# Substitutions in a nanobody designed against an AsnC family protein

The target is an AsnC family protein from Palleronia, possibly a single domain of it. Its site consists mainly of a helix, a neighboring strand and adjoining loops. All structures and binding effects described here are computed, and none is measured.

Target sequence: MMNCVFIHLRCRPGSTYRVADALALKELHSELYSTSGDWDLLMKVYIPEGQDVGRFINDNFLDIEDIERSLTTLTFKAF

Starting nanobody, 126 residues: QVQLQESGGGLVQAGGSLRLSCAASGSIYVINLMGWYRQAPGKEREFVAGILIDGRTEYADSVKGRFTISRDNAKNTVYLQMNSLKPEDTAVYYCAVGLEFLFNKPLDREEDYDYWGQGTQVTVSS

A model of the two together, with the target as the first chain:
């Protein structure tokens, strides 16, 4: 079973599309958008039940050096 | 609105141990950063230890080897095991949490902590 989370990413100035390309190569997200405001990308992703979000971030995003920060929204129920 | 509940403070003789706990509740976000700060009377608040959700830790030099930070991600709870306590460790200890994951950044920057507890007193008598 999978848990859905939404991950906001802040990227180095000028790097957003390069980060988006790198994320696409990882084939992890169901949706990825560029956004306005304090964040550059919004990613919808399903994390396998039992997998720690911290491990998910470490395993998949730490090698993308242009990502500066992330914020992960919990979800509880789909309607 | 994240609420932080600290516990475990108290009076202890030099050389003793205490374990502080801080439970976070009410967050709609994953809590990536958790940490402890302390403030002695007449001094500025100072970093003690921090931990990211992936397990990376940092310690102030004054507590390295004596204090251990850990977290239980399922309970959104951070702990500080304080061993070999000294009178100089006497302070109000504050739990703090940050919502963002920090990529290749130090854990001792106060601006990265979004919510703060009310503090718990630790007093180490000589």
């Amino acid at each position: 079973m999978m848990n859905c989370v939404f991950i906001h990413l802040r990227c180095r100035p000028g790097s957003t599309y390069r980060v988006a390309d790198a994320l696409a190569l990882k084939e992890l997200h169901s949706e990825l958008y560029s956004t306005s405001g304090d964040w550059d990308l919004l990613m919808k992703v399903y994390i396998p039940e039992g997998q720690d979000v911290g491990r998910f971030i470490n395993d998949n995003f730490l090698d993308i050096e242009d990502i500066e920060r992330s914020l992960t929204t919990l979800t509880f129920k789909a309607f | 609105q994240v609420q932080l509940q600290e516990s475990g403070g108290g009076l202890v003789q030099a050389g003793g141990s205490l374990r502080l706990s801080c439970a976070a509740s009410g967050s709609i976000y994953v809590i990536n950063l958790m940490g402890w700060y302390r403030q002695a009377p007449g001094k500025e608040r100072e970093f003690v230890a921090g931990i990211l959700i992936d397990g990376r830790t940092e310690y102030a030099d004054s507590v390295k080897g004596r204090f251990t930070i850990s977290r239980d991600n399922a309970k959104n709870t951070v702990y500080l095991q304080m061993n070999s306590l000294k009178p100089e460790d006497t302070a109000v200890y504050y739990c703090a949490v940050g919502l963002e994951f920090l990529f290749n950044k130090p854990l001792d920057r106060e601006e990265d902590y979004d919510y703060w507890g009310q503090g718990t007193q630790v007093t180490v008598s000589s």

Numbering is sequential along each chain. Nanobody CDR1 and CDR3 make backbone hydrogen bonds to the target's E68–L74 stretch, while CDR2 meets the helix at target G54 and N58. Each mutant is built on and compared with the template, the best design so far. All substitutions are in the nanobody.

## Y29V and E100Q

The predicted affinity of the Y29V/E100Q mutant falls far behind the template's. In the template, Y29 of CDR1 rests on target L71 and T73, and E100 of CDR3 forms a salt bridge with target R69. Valine has less reach and glutamine has no charge, so either could matter, but the mutant yields no reliable binding geometry to examine.

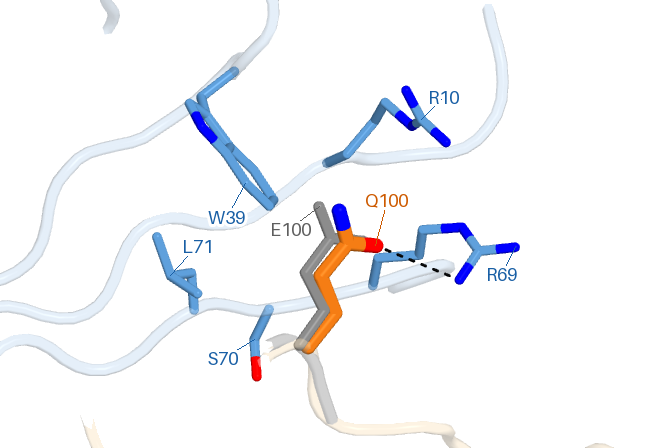
E100Q near target R10, W39, R69 and L71, with the old side chain gray, the new one orange and target residues blue. Here and below, any dashes link polar atoms that lie close in one sampled model; the discussion ignores those that don't recur across predictions.

## Y29H and R109K

The Y29H and R109K substitutions enhance predicted affinity. Histidine keeps tyrosine's packing and adds a hydrogen bond to target T73. In CDR3, R109 lay close to the like-charged target R69, whereas lysine makes no lasting contact. Either change may help, despite E100 losing touch with target L71. This mutant becomes the template.

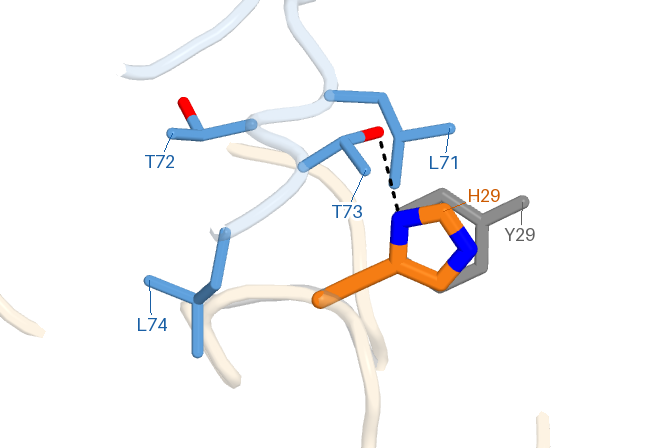
Y29H beside target L71, T72, T73 and L74.

## I28T and D54F

Computationally, the I28T/D54F mutant binds less favorably than the template. Position 28 in CDR1 keeps its backbone hydrogen bond to target L74. In CDR2, phenylalanine gives up aspartate's hydrogen bond to target N58 and lies against target L62 instead, possibly a poor exchange.

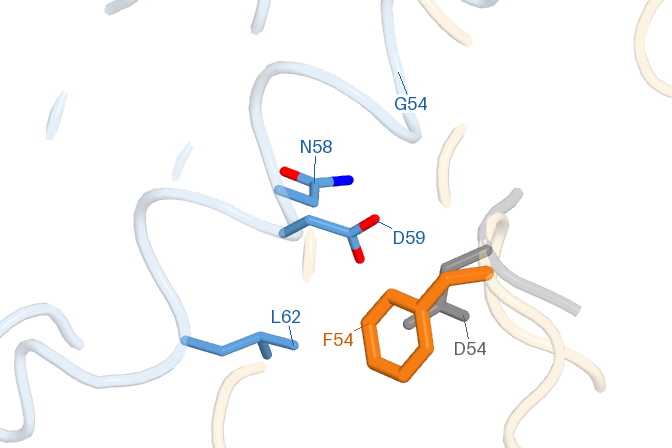
D54F with target G54, N58, D59 and L62.

## S27T and H29P

With S27T and H29P, predicted affinity drops far below the template's, and no dependable complex emerges. S27 only grazed target L74. Proline is the likelier cause, since it removes histidine's hydrogen bond and constrains the backbone between nanobody I28 and V30, both bonded to the target.

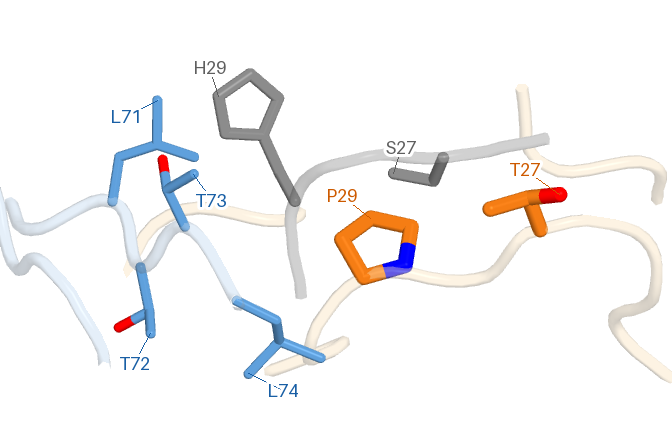
H29P and S27T near target L71, T72, T73 and L74.

## H29Y and L99F

Together, H29Y and L99F are neutral for predicted affinity. Tyrosine packs like histidine without the hydrogen bond to target T73. Position 99 in CDR3 still only brushes target S70 and L71, while nanobody L102 gains contact with target R69. The hydrogen bond thus seems dispensable here. The template stays.

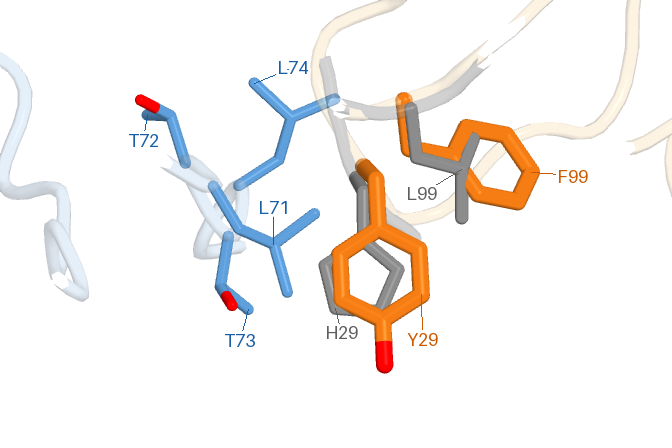
H29Y and L99F with target L71, T72, T73 and L74.

## H29M and F101S

The H29M/F101S mutant is computed to bind far less well. Methionine retains only the contact with target L71. In CDR3, serine keeps the backbone bond to target S70 but loses phenylalanine's packing on target I57 and L62. Nanobody F103 also loses its contact with target F61 and its backbone bond to E68, suggesting that the loop loosens.

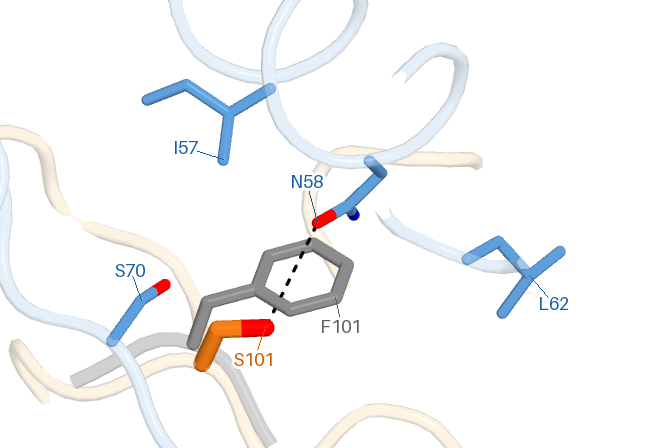
F101S beside target I57, N58, L62 and S70.

## D54E and F101M

The predicted affinity of the D54E/F101M mutant comes out even with the template's. Glutamate trades the hydrogen bond to target N58 for contact with L62. Methionine leaves target I57 and L62 for N58, keeping the backbone bond. A long nonpolar side chain may be an adequate replacement here, but the template is retained.

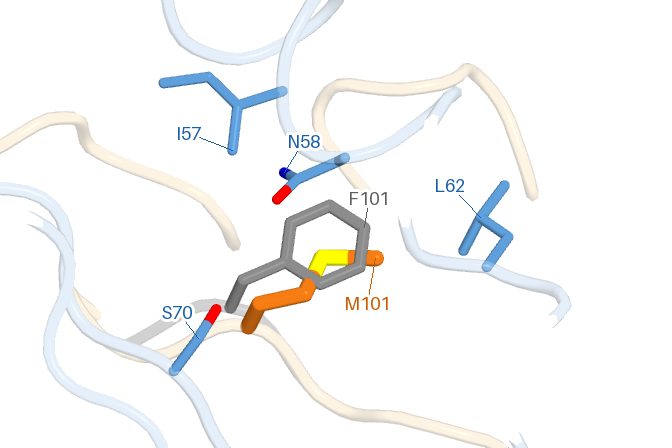
F101M beside target I57, N58, L62 and S70.

## I28D and F103L

The I28D and F103L substitutions reduce predicted affinity. The backbone bond at position 28 again survives. F103 in CDR3 nestled among target I57, F61, L62 and I67–S70, whereas leucine touches only target E65 and loses the backbone bond to E68. This largely hydrophobic pocket probably needs a broad ring.

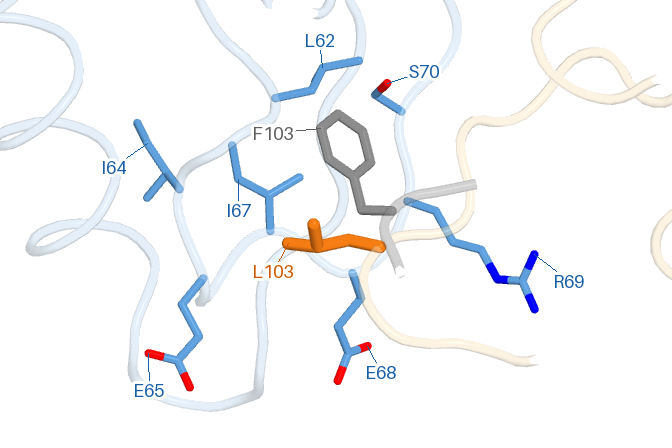
F103L with target L62, E65, I67, E68 and S70.

## F103W and P106D

In the calculations, the F103W/P106D mutant binds more favorably and becomes the template. Tryptophan preserves phenylalanine's contacts and adds hydrogen bonding to the target backbone at F61, L62 and I64. Nanobody L102 and K105 now approach target R69. Position 106 in CDR3 makes no stable contact either way, so the ring is the more evident explanation, though it is not isolated.

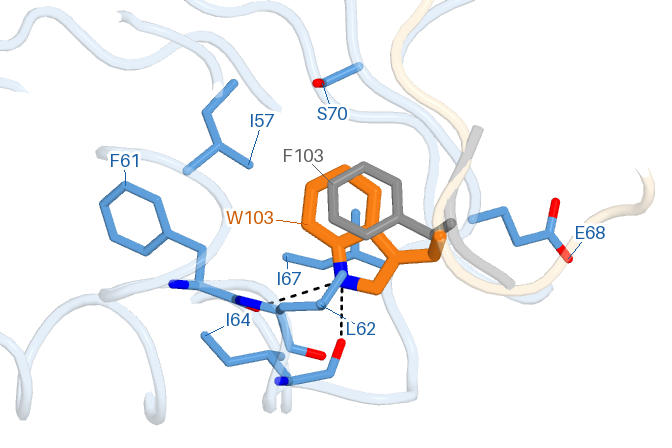
F103W among target I57, F61, L62, I64 and I67.

## I28L, V30I and L99V

The I28L/V30I/L99V mutant trails the template by a wide margin in predicted affinity. Positions 28 and 30 keep their backbone bonds, I30 packs on target V53, T72 and L74 as valine did, and V99 settles against target L71. These contacts do not explain the loss. Elsewhere, however, H29 loses its bond to target T73 and W103 its hold on target I57 and the F61 backbone, hinting at a shifted fit.

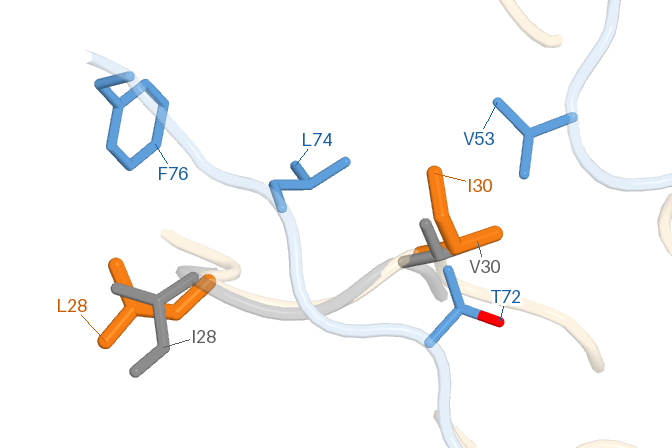
V30I and I28L near target V53, T72, L74 and F76.

## H29Y and W103F

The H29Y and W103F reversions lower predicted affinity. Both rings keep their packing but lose their side-chain hydrogen bonds, to target T73 and to the pocket's backbone respectively. Nanobody V30 also parts from target V53. The combined losses may account for the decline.

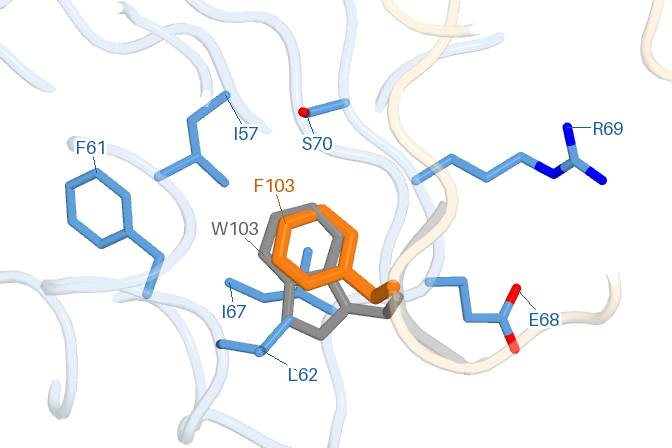
W103F among target I57, F61, L62 and I67.

## F101V and D112E

Modelled binding of the F101V/D112E mutant is much weaker than the template's. Glutamate preserves the salt bridge from CDR3 position 112 to target R69. Valine loses the packing on target I57 and L62, and W103 withdraws from target I57 and F61. This suggests that F101 helps seat the nearby ring.

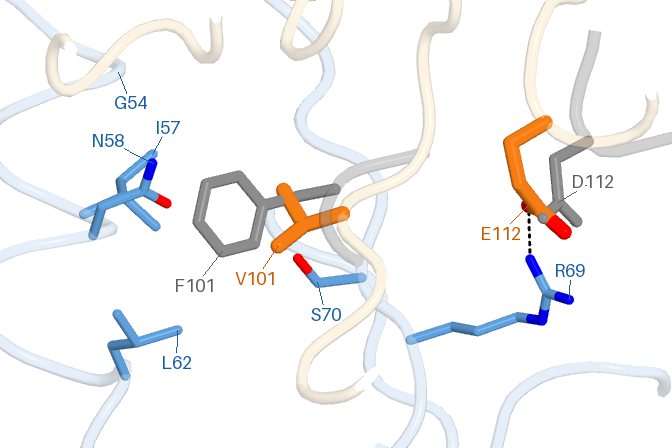
F101V and D112E with target I57, N58, L62, R69 and S70.

## F101R and D112S

The predicted affinity of the F101R/D112S mutant comes out behind. Arginine exchanges hydrophobic packing for a hydrogen bond to target N58, and serine abandons the salt bridge with target R69. W103 again loses target I57. The new polar bond appears insufficient compensation.

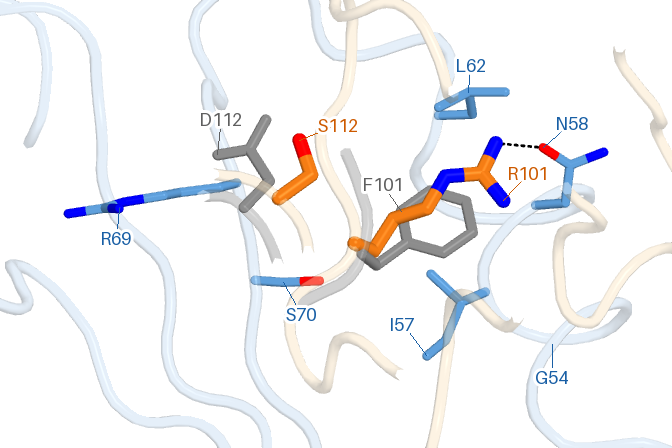
F101R and D112S with target I57, N58, L62, R69 and S70.

## H29R, D54Y and F101R

The H29R, D54Y and F101R substitutions sharply reduce predicted affinity. They replace the residues that engaged target T73, N58 and the I57/L62 patch, disturbing every CDR at once. No trustworthy complex is obtained, so their effects cannot be separated.

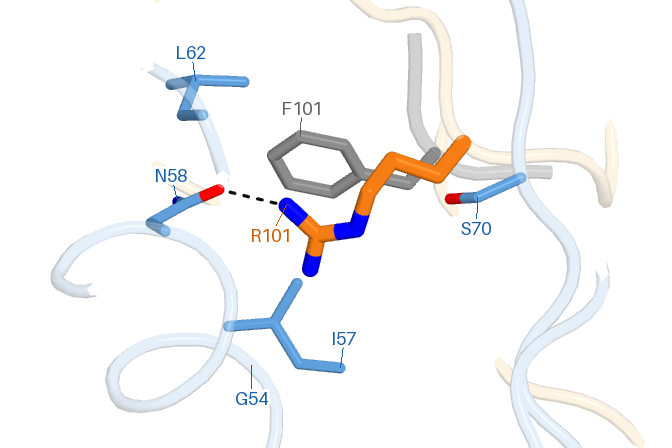
F101R near target G54, I57, N58, L62 and S70.

## N32I and K105N

Computationally, the N32I/K105N mutant binds far less favorably. N32 in CDR1 only skimmed target S70, and K105 in CDR3 lay against the like-charged target R69; neither replacement holds a contact. These small changes explain little, but F101 and W103 both lose target I57, pointing to an indirect effect on the loop.

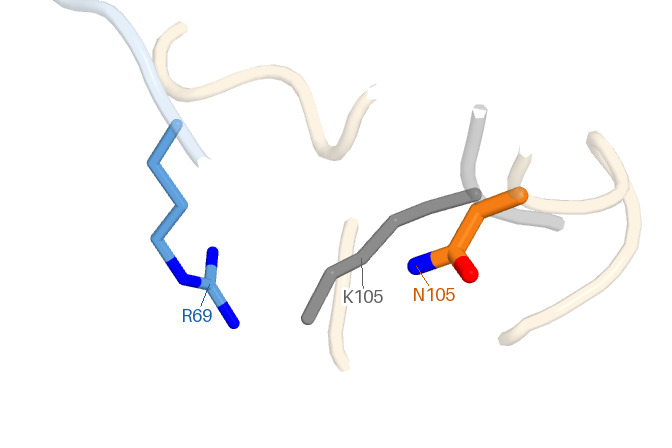
K105N near target R69.

## D54F, R56F and E100W

Set against the template, D54F/R56F/E100W has lower predicted affinity. F54 packs on target G54, R55 and N58 without aspartate's hydrogen bond, and F56 in CDR2 loses arginine's faint contact with target L62. W100 covers target W39, R69 and L71 but forfeits glutamate's salt bridges to R10 and R69. Added packing apparently does not repay the lost polar interactions.

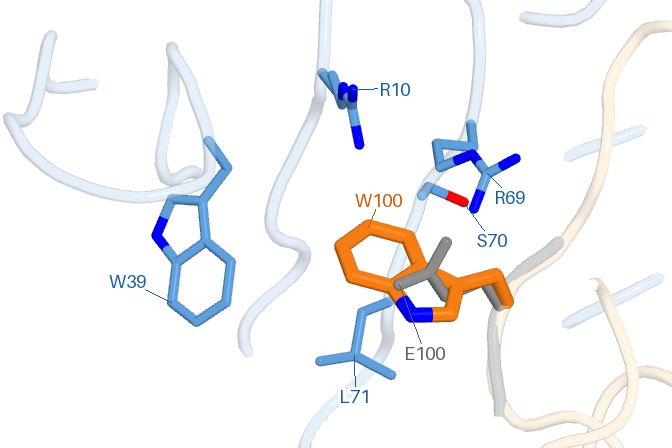
E100W with target R10, W39, R69, S70 and L71.

## L99I and F101N

The L99I and F101N substitutions weaken predicted binding. Isoleucine gains packing on target L71. Asparagine hydrogen-bonds to target N58 but leaves I57 and L62, and W103 loses target I57 and its bonds to the F61 and E68 backbone. Once more, a polar residue at 101 accompanies a poorer fit at 103.

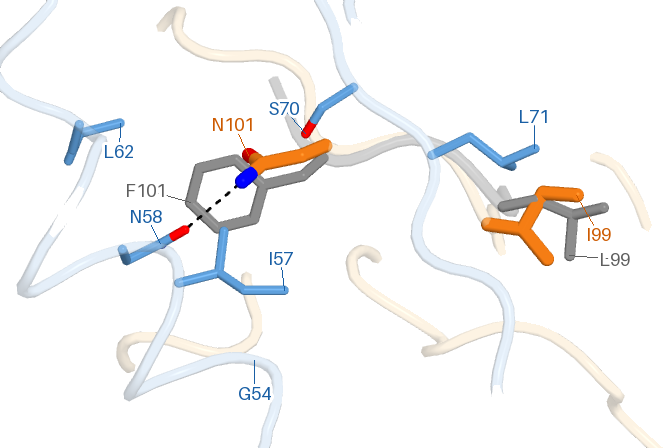
F101N and L99I with target I57, N58, L62, S70 and L71.

## D54N, W103F and K105N

The D54N/W103F/K105N mutant is computed to bind more favorably and becomes the template. N54 keeps the hydrogen bond to target N58 and adds packing on target G54, while nanobody I53 gains target V53. Phenylalanine fills the pocket without tryptophan's extra bonds, and N105 removes a positive charge beside target R69. W103F and K105N each appeared earlier in poorer mutants, so their effects probably depend on the accompanying substitutions.

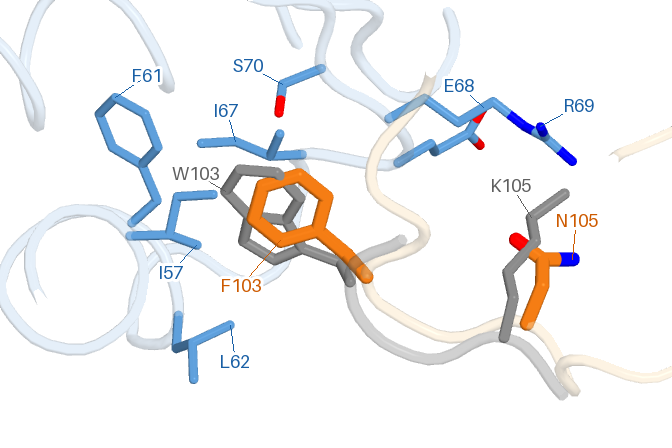
W103F and K105N with target I57, F61, L62, I67 and R69.

## What the target asks of a binder

The best design carries Y29H, D54N, K105N, P106D and R109K. Its predicted binding is far better than the starting nanobody's, and its interface is modelled with confidence.

Final sequence: QVQLQESGGGLVQAGGSLRLSCAASGSIHVINLMGWYRQAPGKEREFVAGILINGRTEYADSVKGRFTISRDNAKNTVYLQMNSLKPEDTAVYYCAVGLEFLFNNDLDKEEDYDYWGQGTQVTVSS

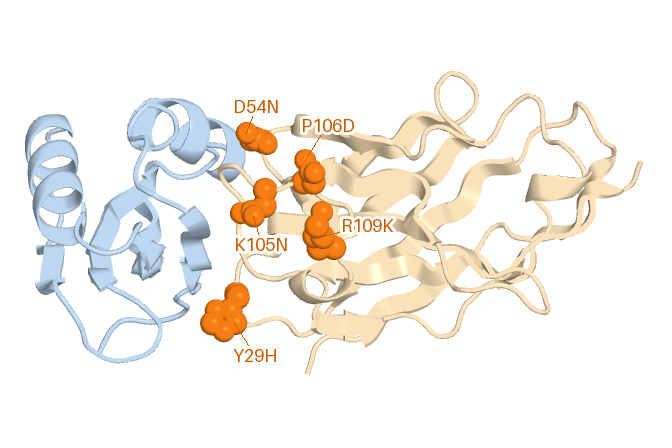
The final complex, with the target pale blue, the nanobody pale orange and side chains that differ from the start as orange spheres.

The predictions favor backbone pairing from nanobody positions 28, 30, 101 and 103 to target L74, T72, S70 and E68. They favor phenylalanine or tryptophan at 103, in the pocket around target F61 and I67, supported by a large nonpolar residue at 101, with phenylalanine covering target I57 and L62. Position 29 suits histidine, or tyrosine, against target L71 and T73, and position 30 retains valine. At 54, asparagine or aspartate supplies a hydrogen bond to target N58.

Target R10 and R69 appear best met by acidic residues at nanobody 100 and 112, with little positive charge nearby. The predictions argue against small or polar residues at 101, leucine at 103, proline at 29, and aromatic bulk in place of polar contacts at 54 and 100. Because every mutant combines substitutions, each of these preferences is an inference.